The target was an HTH AsnC-type domain-containing protein from Pseudomonadota. Its binding site comprised one face of a helix, the neighbouring strands and short stretches of loop.

Target sequence: MTAKALDRTDLKILDVLQQDARITNQALGERVALSPSACLARVRALEAKGLIRGYHAHVAVDRIRSATVVLAQVTFKQHALEEFTEFDRRILAMPEVVEASRISGAHDYLLRVIVNDVHHWKDIARLLLGGDYGVEKIVSQFLMDEVKPFSGYPLVATSTDKRGE

Starting minibinder, 86 residues: SSAEEEKRLEKLLDLAATIIGKGIKAYKKAGPKGSKGLDDHAEVIVKKAPDPKEVLKEGKDLVKDLKPVVSDDEYKDMVRKLKKFE

In silico complex, binder last:
């Protein structure tokens, strides 16, 4: 039996789960007009398809301990694939690097790094510069305020989006 | 000696990192106007081979920028600590 294509209700379920992953099937069913058992079946199907990658708490680290958030832009001397592969391995092993993206433009990587203080960042940045990765430069930007934290992807069309979707 | 020069550089780098940290805290509280310079100051301490003269100059420039957003006592303390490396 092949997996069904996503319908409007599946998108609503995903949208609700992005905001409240601990919602009960009864409460979810009330929101999406399904029985609790139908909600469970749909959520299980979405999980089996890999459309729900996991469930995680969104932790307010800034309220728990002193933390400095660095948005680091990394530039390489050469754009050799082997250097990127080794750099990827290194930063994937570093819990302080909580997000990493290869980007277009003047820099090759954008990293989100959580450290105790600037001393800690200095040590990490110099380790990355000093390693045999071919890193040329690291630009350190310090997060002043997180104006809009990530809160999910837009999955459900707005009332103004009627163009045949 | 070379060993003594390396120890002195590490103390200067630690002082500069402390001052940058105070800058982050001050600009979060007072608003980010003027915080653009933090990138330049951080760049000089994260280099493979930091230059003590460059680190000292950038540290002094940062302290000057921080004067309106830190207390007088903090300002004077930072100025005093940097003078030890002149």
């Amino acid at each position: 039996m092949t997996a069904k294509a996503l319908d409007r209700t599946d998108l609503k379920i995903l949208d609700v789960l992005q905001q409240d992953a601990r919602i009960t099937n009864q409460a979810l069913g009330e929101r999406v007009a399904l029985s609790p058992s139908a909600c469970l079946a749909r959520v299980r199907a979405l999980e089996a398809k890999g459309l729900i990658r996991g469930y995680h708490a969104h932790v307010a680290v800034d309220r728990i301990r002193s933390a400095t958030v660095v948005l680091a832009q990394v530039t390489f001397k050469q754009h050799a694939l082997e250097e990127f592969t080794e750099f990827d391995r290194r930063i994937l092993a570093m819990p302080e690097v909580v997000e990493a993206s290869r980007i277009s433009g003047a820099h090759d990587y954008l990293l989100r790094v959580i450290v105790n203080d600037v001393h800690h960042w200095k040590d990490i940045a110099r380790l990355l510069l000093g390693g045999d990765y071919g890193v040329e430069k690291i630009v350190s930007q310090f997060l002043m305020d997180e104006v809009k934290p990530f809160s999910g992807y837009p999955l459900v069309a707005t009332s103004t989006d009627k163009r045949g979707e | 000696s070379s060993a003594e020069e390396e120890k002195r550089l590490e103390k200067l780098l630690d002082l500069a990192a402390t001052i940058i940290g105070k800058g982050i805290k001050a600009y979060k509280k007072a608003g980010p106007k003027g915080s653009k310079g933090l990138d330049d100051h951080a760049e000089v301490i994260v280099k493979k081979a930091p230059d003590p003269k460059e680190v000292l100059k950038e540290g002094k420039d940062l302290v000057k920028d921080l004067k309106p957003v830190v207390s007088d006592d903090e300002y004077k303390d930072m100025v005093r600590k940097l003078k030890k490396f002149e």

All structures and all changes in binding described here were computed, not measured. Each variant was built on and compared with the reference, the best design up to that point.

## Variant 1: D14S+I24S

In the binder's first helix, Asp14 lay against target His119 and Ile24 against target Phe142. Carrying D14S+I24S, the binder was predicted to attach far less firmly. No reliable bound arrangement emerged. Losing nonpolar contact with Phe142 was a plausible cause, but the two substitutions were not separated.

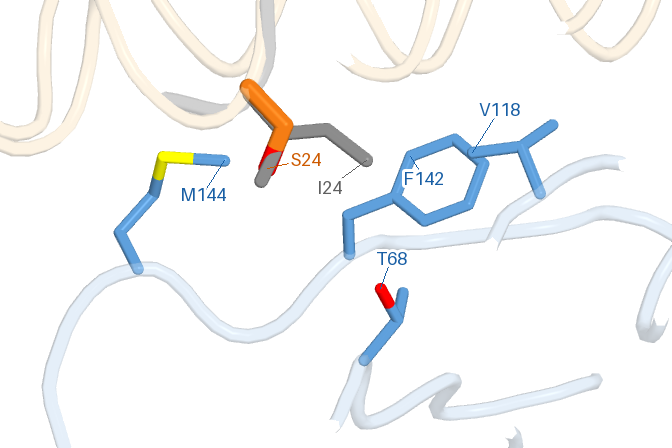
I24S, with the variant laid onto the earlier pose near target Val118, Phe142 and Met144 (old side chain gray, new orange, target residues blue). Dashes in these pictures mark polar contacts in a single prediction; the text counts only contacts that most of the models share.

## Variant 2: G21R

Gly21, also in the first helix, only grazed target Val118. G21R made for a much worse predicted binder, which could not be placed with confidence. Glycine probably let the helix approach the target closely, leaving no room for a long, charged side chain.

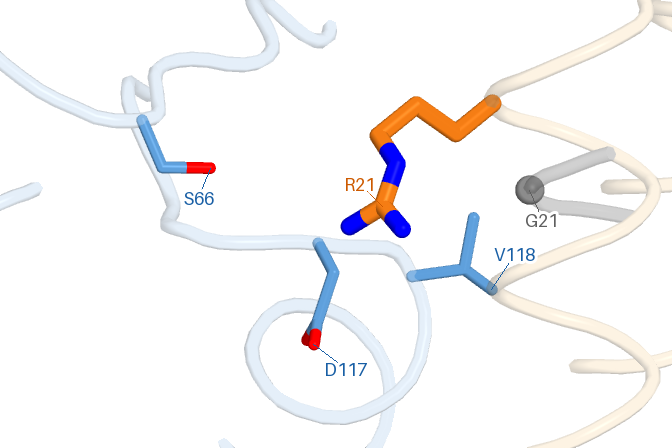
G21R beside target Ser66, Asp117 and Val118.

## Variant 3: D39S

Asp39, in the second helix, rested against target Gln141. With D39S, predicted binding deteriorated. Ser39 hydrogen-bonded to the backbone of target Ser140, and binder Glu10 and Asp14 gained salt bridges to Lys122. However, binder Ile45, Val46 and Lys47 lost their respective contacts with Lys122, Ala125 and Arg126, which may have outweighed the gains.

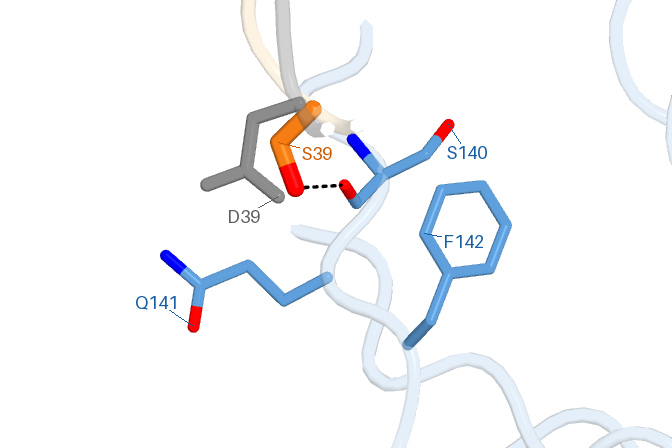
D39S beside target Ser140, Gln141 and Phe142.

## Variant 4: I24F

This substitution placed an aromatic ring where binder Ile24 met target Phe142. Introducing I24F was expected to lower binding sharply. The model found no dependable pose. Since both side chains are hydrophobic, the position appeared to be selective for size and shape.

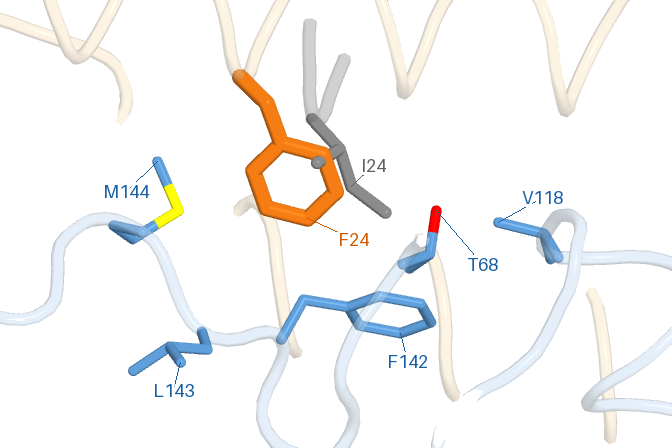
I24F among target Thr68, Val118, Phe142 and Met144.

## Variant 5: D73K+R80K

Asp73 and Arg80, in the fourth helix, had no persistent contact with the target. Carrying D73K+R80K, the binder was predicted to attach more firmly, and it became the reference. Neither lysine engaged the target. Binder Asp14 gained a salt bridge to Lys122, while Lys47 lost its backbone hydrogen bond with Arg126. These changes did not readily explain the improvement, and neither substitution could be credited alone.

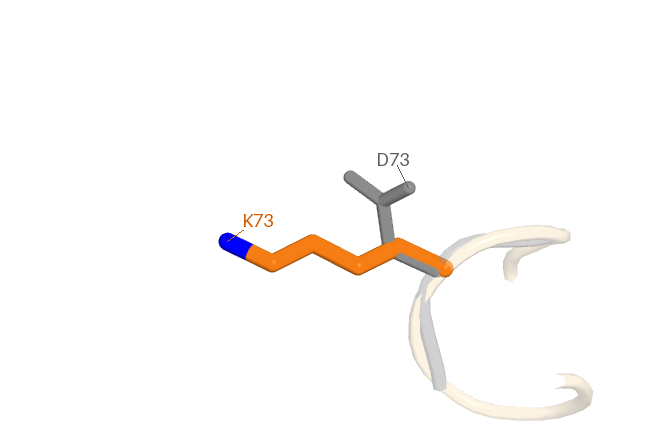
D73K, with no target residue close enough to be drawn.

## Variant 6: D39Y+I45E

In the second helix, Asp39 touched target Gln141, and Ile45 now only brushed Lys122 and Arg126. D39Y+I45E made for a far worse binder in the predictions. The pose shifted, with Tyr39 making no lasting contact and Glu45 lying against target Val139 and forming a salt bridge with Lys137. Despite other new contacts, binder Leu38 and Ala42 left Phe142, and Leu13 moved from Lys122 to Arg126. The new charge pairing apparently could not make up for the disrupted packing.

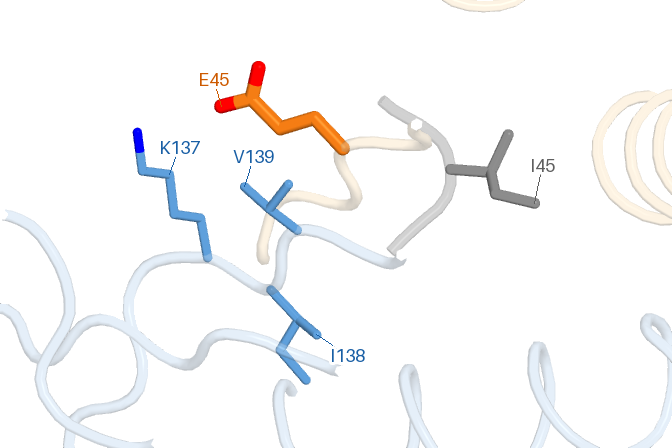
I45E near target Lys137, Ile138 and Val139, with the old binder laid onto the new pose.

## Variant 7: D39N

D39N removed the charge from the binder residue touching target Gln141 while preserving its approximate shape. Computed binding declined relative to the reference. Asn39 kept that contact, and binder Glu10 gained a salt bridge to Lys122. Because serine had also fared worse, the negative charge itself may have mattered, perhaps by complementing this lysine- and arginine-bearing site.

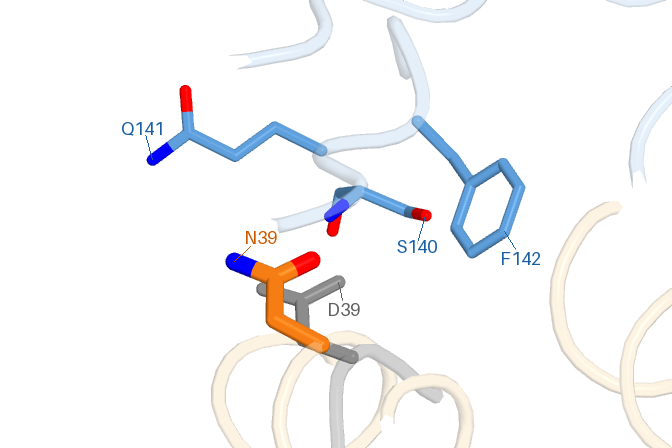
D39N beside target Ser140, Gln141 and Phe142.

## Variant 8: L38I+V46T

Leu38, in the second helix, contacted target Phe142, and Val46, in the following loop, contacted Ala125 and Leu129. Introducing L38I+V46T was expected to leave binding about the same, and the reference was retained. Ile38 only skimmed Phe142 and Met144. Thr46 kept Ala125 and hydrogen-bonded to the backbone of Ile138, while binder Glu10 paired with Lys122. The polar gains may have offset looser packing.

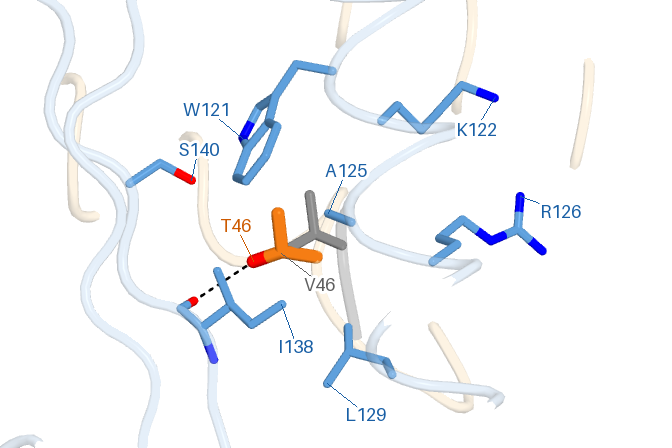
V46T among target Trp121, Ala125, Leu129 and Ile138.

## Variant 9: K47N

Lys47, in the same loop, made only glancing contact with target Arg126 and Leu129. Carrying K47N, the binder was predicted to hold the target more firmly, and this design became the reference. Asn47 restored the backbone hydrogen bond with Arg126, and binder Val46 gained contact with Ile138. Asparagine may have suited the loop's conformation, and it removed a positive charge near the target arginine.

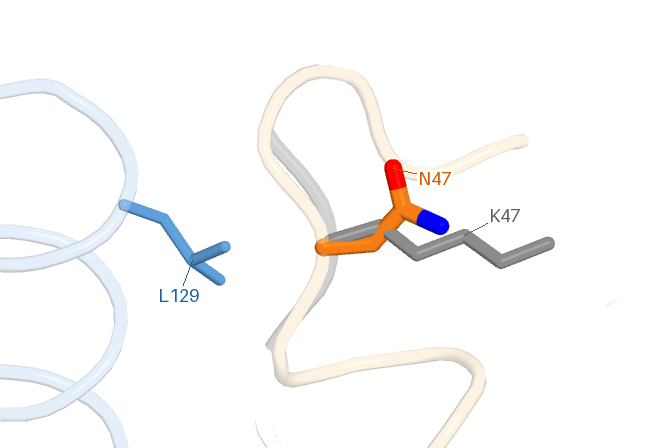
K47N beside target Leu129.

## Variant 10: L13N+I24V

In the first helix, Leu13 lay along target Lys122 and Ile24 against Phe142. L13N+I24V made for a much weaker predicted binder. Val24 still reached Phe142, but Asn13 scarcely met Lys122 or Arg126. Binder Ile45 exchanged its Lys122 contact for a backbone hydrogen bond with Arg126, and Val46 lost Ile138. Poorer nonpolar cover of the lysine's aliphatic stem was a possible cause, although the smaller valine could also have contributed.

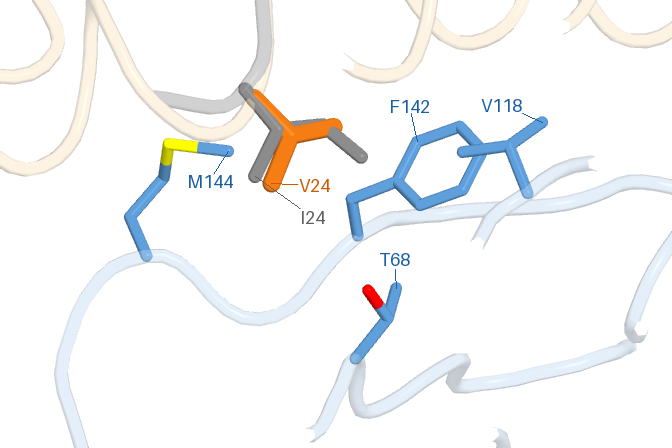
I24V among target Thr68, Val118, Phe142 and Met144.

## Variant 11: P32L+N47V

Both positions were in binder loops, where Pro32 touched target Met144 and Asn47 made its backbone hydrogen bond with Arg126. With P32L+N47V, modelled binding deteriorated. Leu32 had no steady contact, and Val47 only brushed Arg126 and Leu129, although binder Ile24 gained Met144. Either substitution could have altered a loop shape that suited the target.

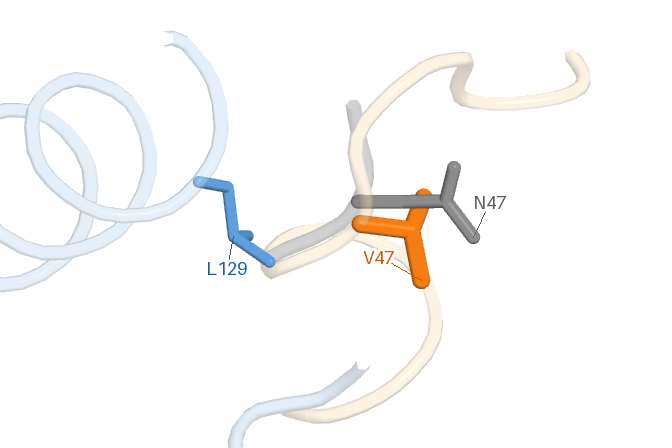
N47V beside target Leu129.

## Variant 12: L38A+E43R

In the second helix, Leu38 rested on target Phe142 and Glu43 formed a salt bridge with Lys137. Introducing L38A+E43R was expected to lower binding greatly. Ala38 hardly reached Phe142 or Met144, and Arg43 found no stable partner. Binder Ile24 and Ser35 gained Met144, and Asp14 gained a backbone hydrogen bond with His119. Reduced hydrophobic bulk, charge reversal near Lys137, or both probably outweighed these additions.

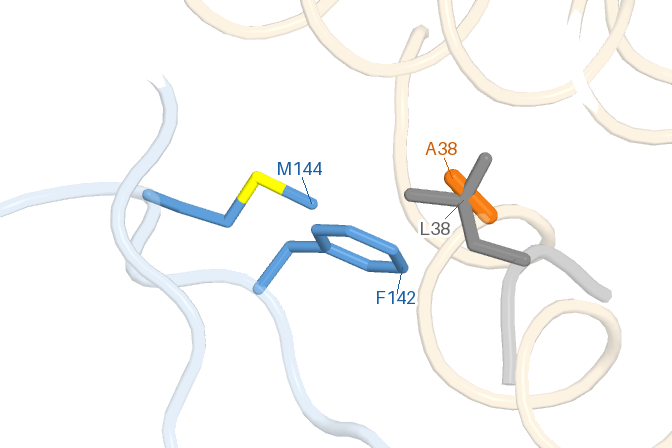
L38A beside target Phe142 and Met144.

## Variant 13: A49E

Ala49, in the loop after the second helix, had no lasting target contact. Carrying A49E, the binder was predicted to attach about as firmly, and the reference stood. Glu49 likewise found no partner, which probably explained the tolerance. Binder Ile45 lost its Lys122 contact without evident cost.

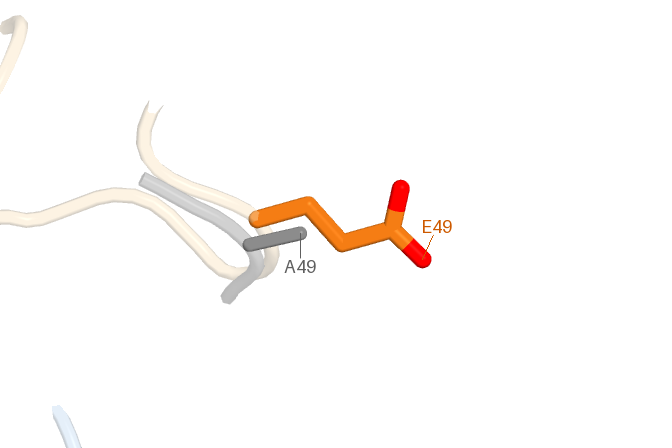
A49E, with no target residue near enough to be shown.

## Variant 14: T18V

Thr18, in the first helix, hydrogen-bonded to target His119. T18V made for a worse predicted binder. Val18 had no persistent contact, and the salt bridge between binder Asp14 and target Lys122 disappeared. Valine resembles threonine in shape but lacks its hydroxyl, suggesting that the hydrogen bond helped anchor this helix.

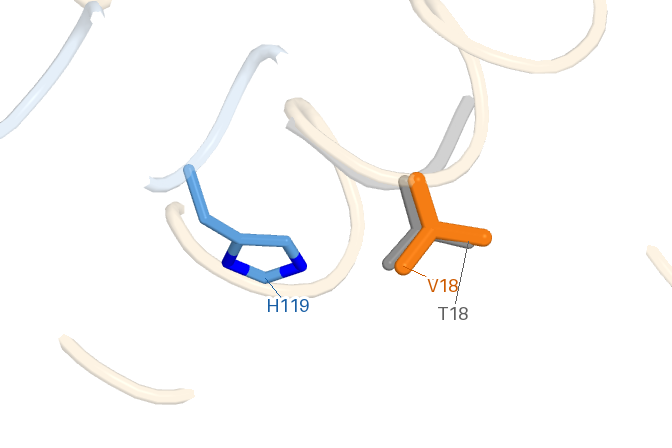
T18V beside target His119.

## Variant 15: A3E

Ala3, near the start of the first helix, made no steady contact with the target. With A3E, computed binding held roughly level, and the substitution was not retained. Glu3 also stayed clear of the target, consistent with a tolerant position outside the interface, while binder Ile24 gained contact with Met144.

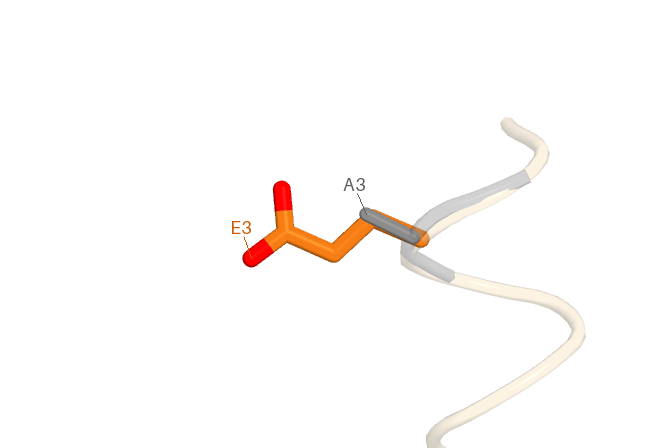
A3E, with no target residue within drawing range.

## Final design and interface preferences

The best design was variant 9, which carried K47N+D73K+R80K. It was predicted to bind far better than the starting design, with a confidently modelled interface.

Final sequence: SSAEEEKRLEKLLDLAATIIGKGIKAYKKAGPKGSKGLDDHAEVIVNKAPDPKEVLKEGKDLVKDLKPVVSDKEYKDMVKKLKKFE

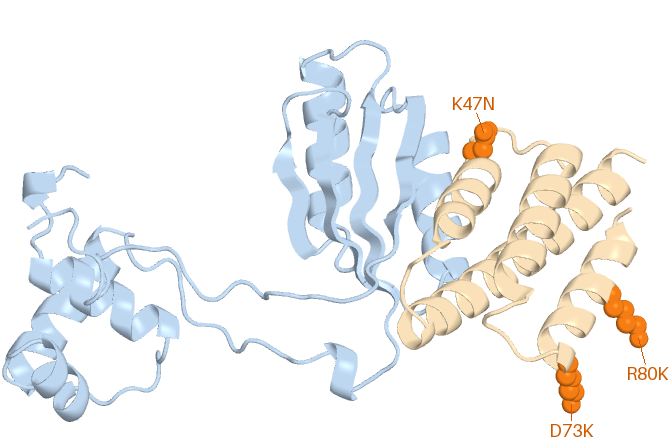
The whole final complex, with the target pale blue, the binder pale orange and side chains differing from the start as orange spheres.

The predictions favored a close-fitting nonpolar surface around target Val118, Phe142 and Met144, supplied by binder Ala17, Ile20, Ile24, Pro32, Leu38 and Ala42, with glycine leaving room at position 21. Along the target helix, binder Leu13 and Ile45 covered Lys122, Val46 met Ala125 and strand residue Ile138, and Pro50 lay against Arg126.

The favored polar residues complemented a basic site. Binder Glu10, Asp14 and Glu43 paired with target Arg126, Lys122 and Lys137, respectively. Single substitutions supported a hydroxyl at position 18 for His119, asparagine at 47 near Arg126, and aspartate at 39, although the last was not among the final steady contacts. The lysines at 73 and 80 helped as a pair, for no clear structural reason.

The predictions argued against arginine at binder position 21, phenylalanine at 24, valine at 18, and serine or asparagine at 39. Less directly, the paired substitutions cautioned against shrinking Leu13, Ile24 or Leu38, replacing Asp14 or Pro32, reversing the charge at 43 or adding one at 45. Extra salt bridges did not by themselves ensure better predicted binding.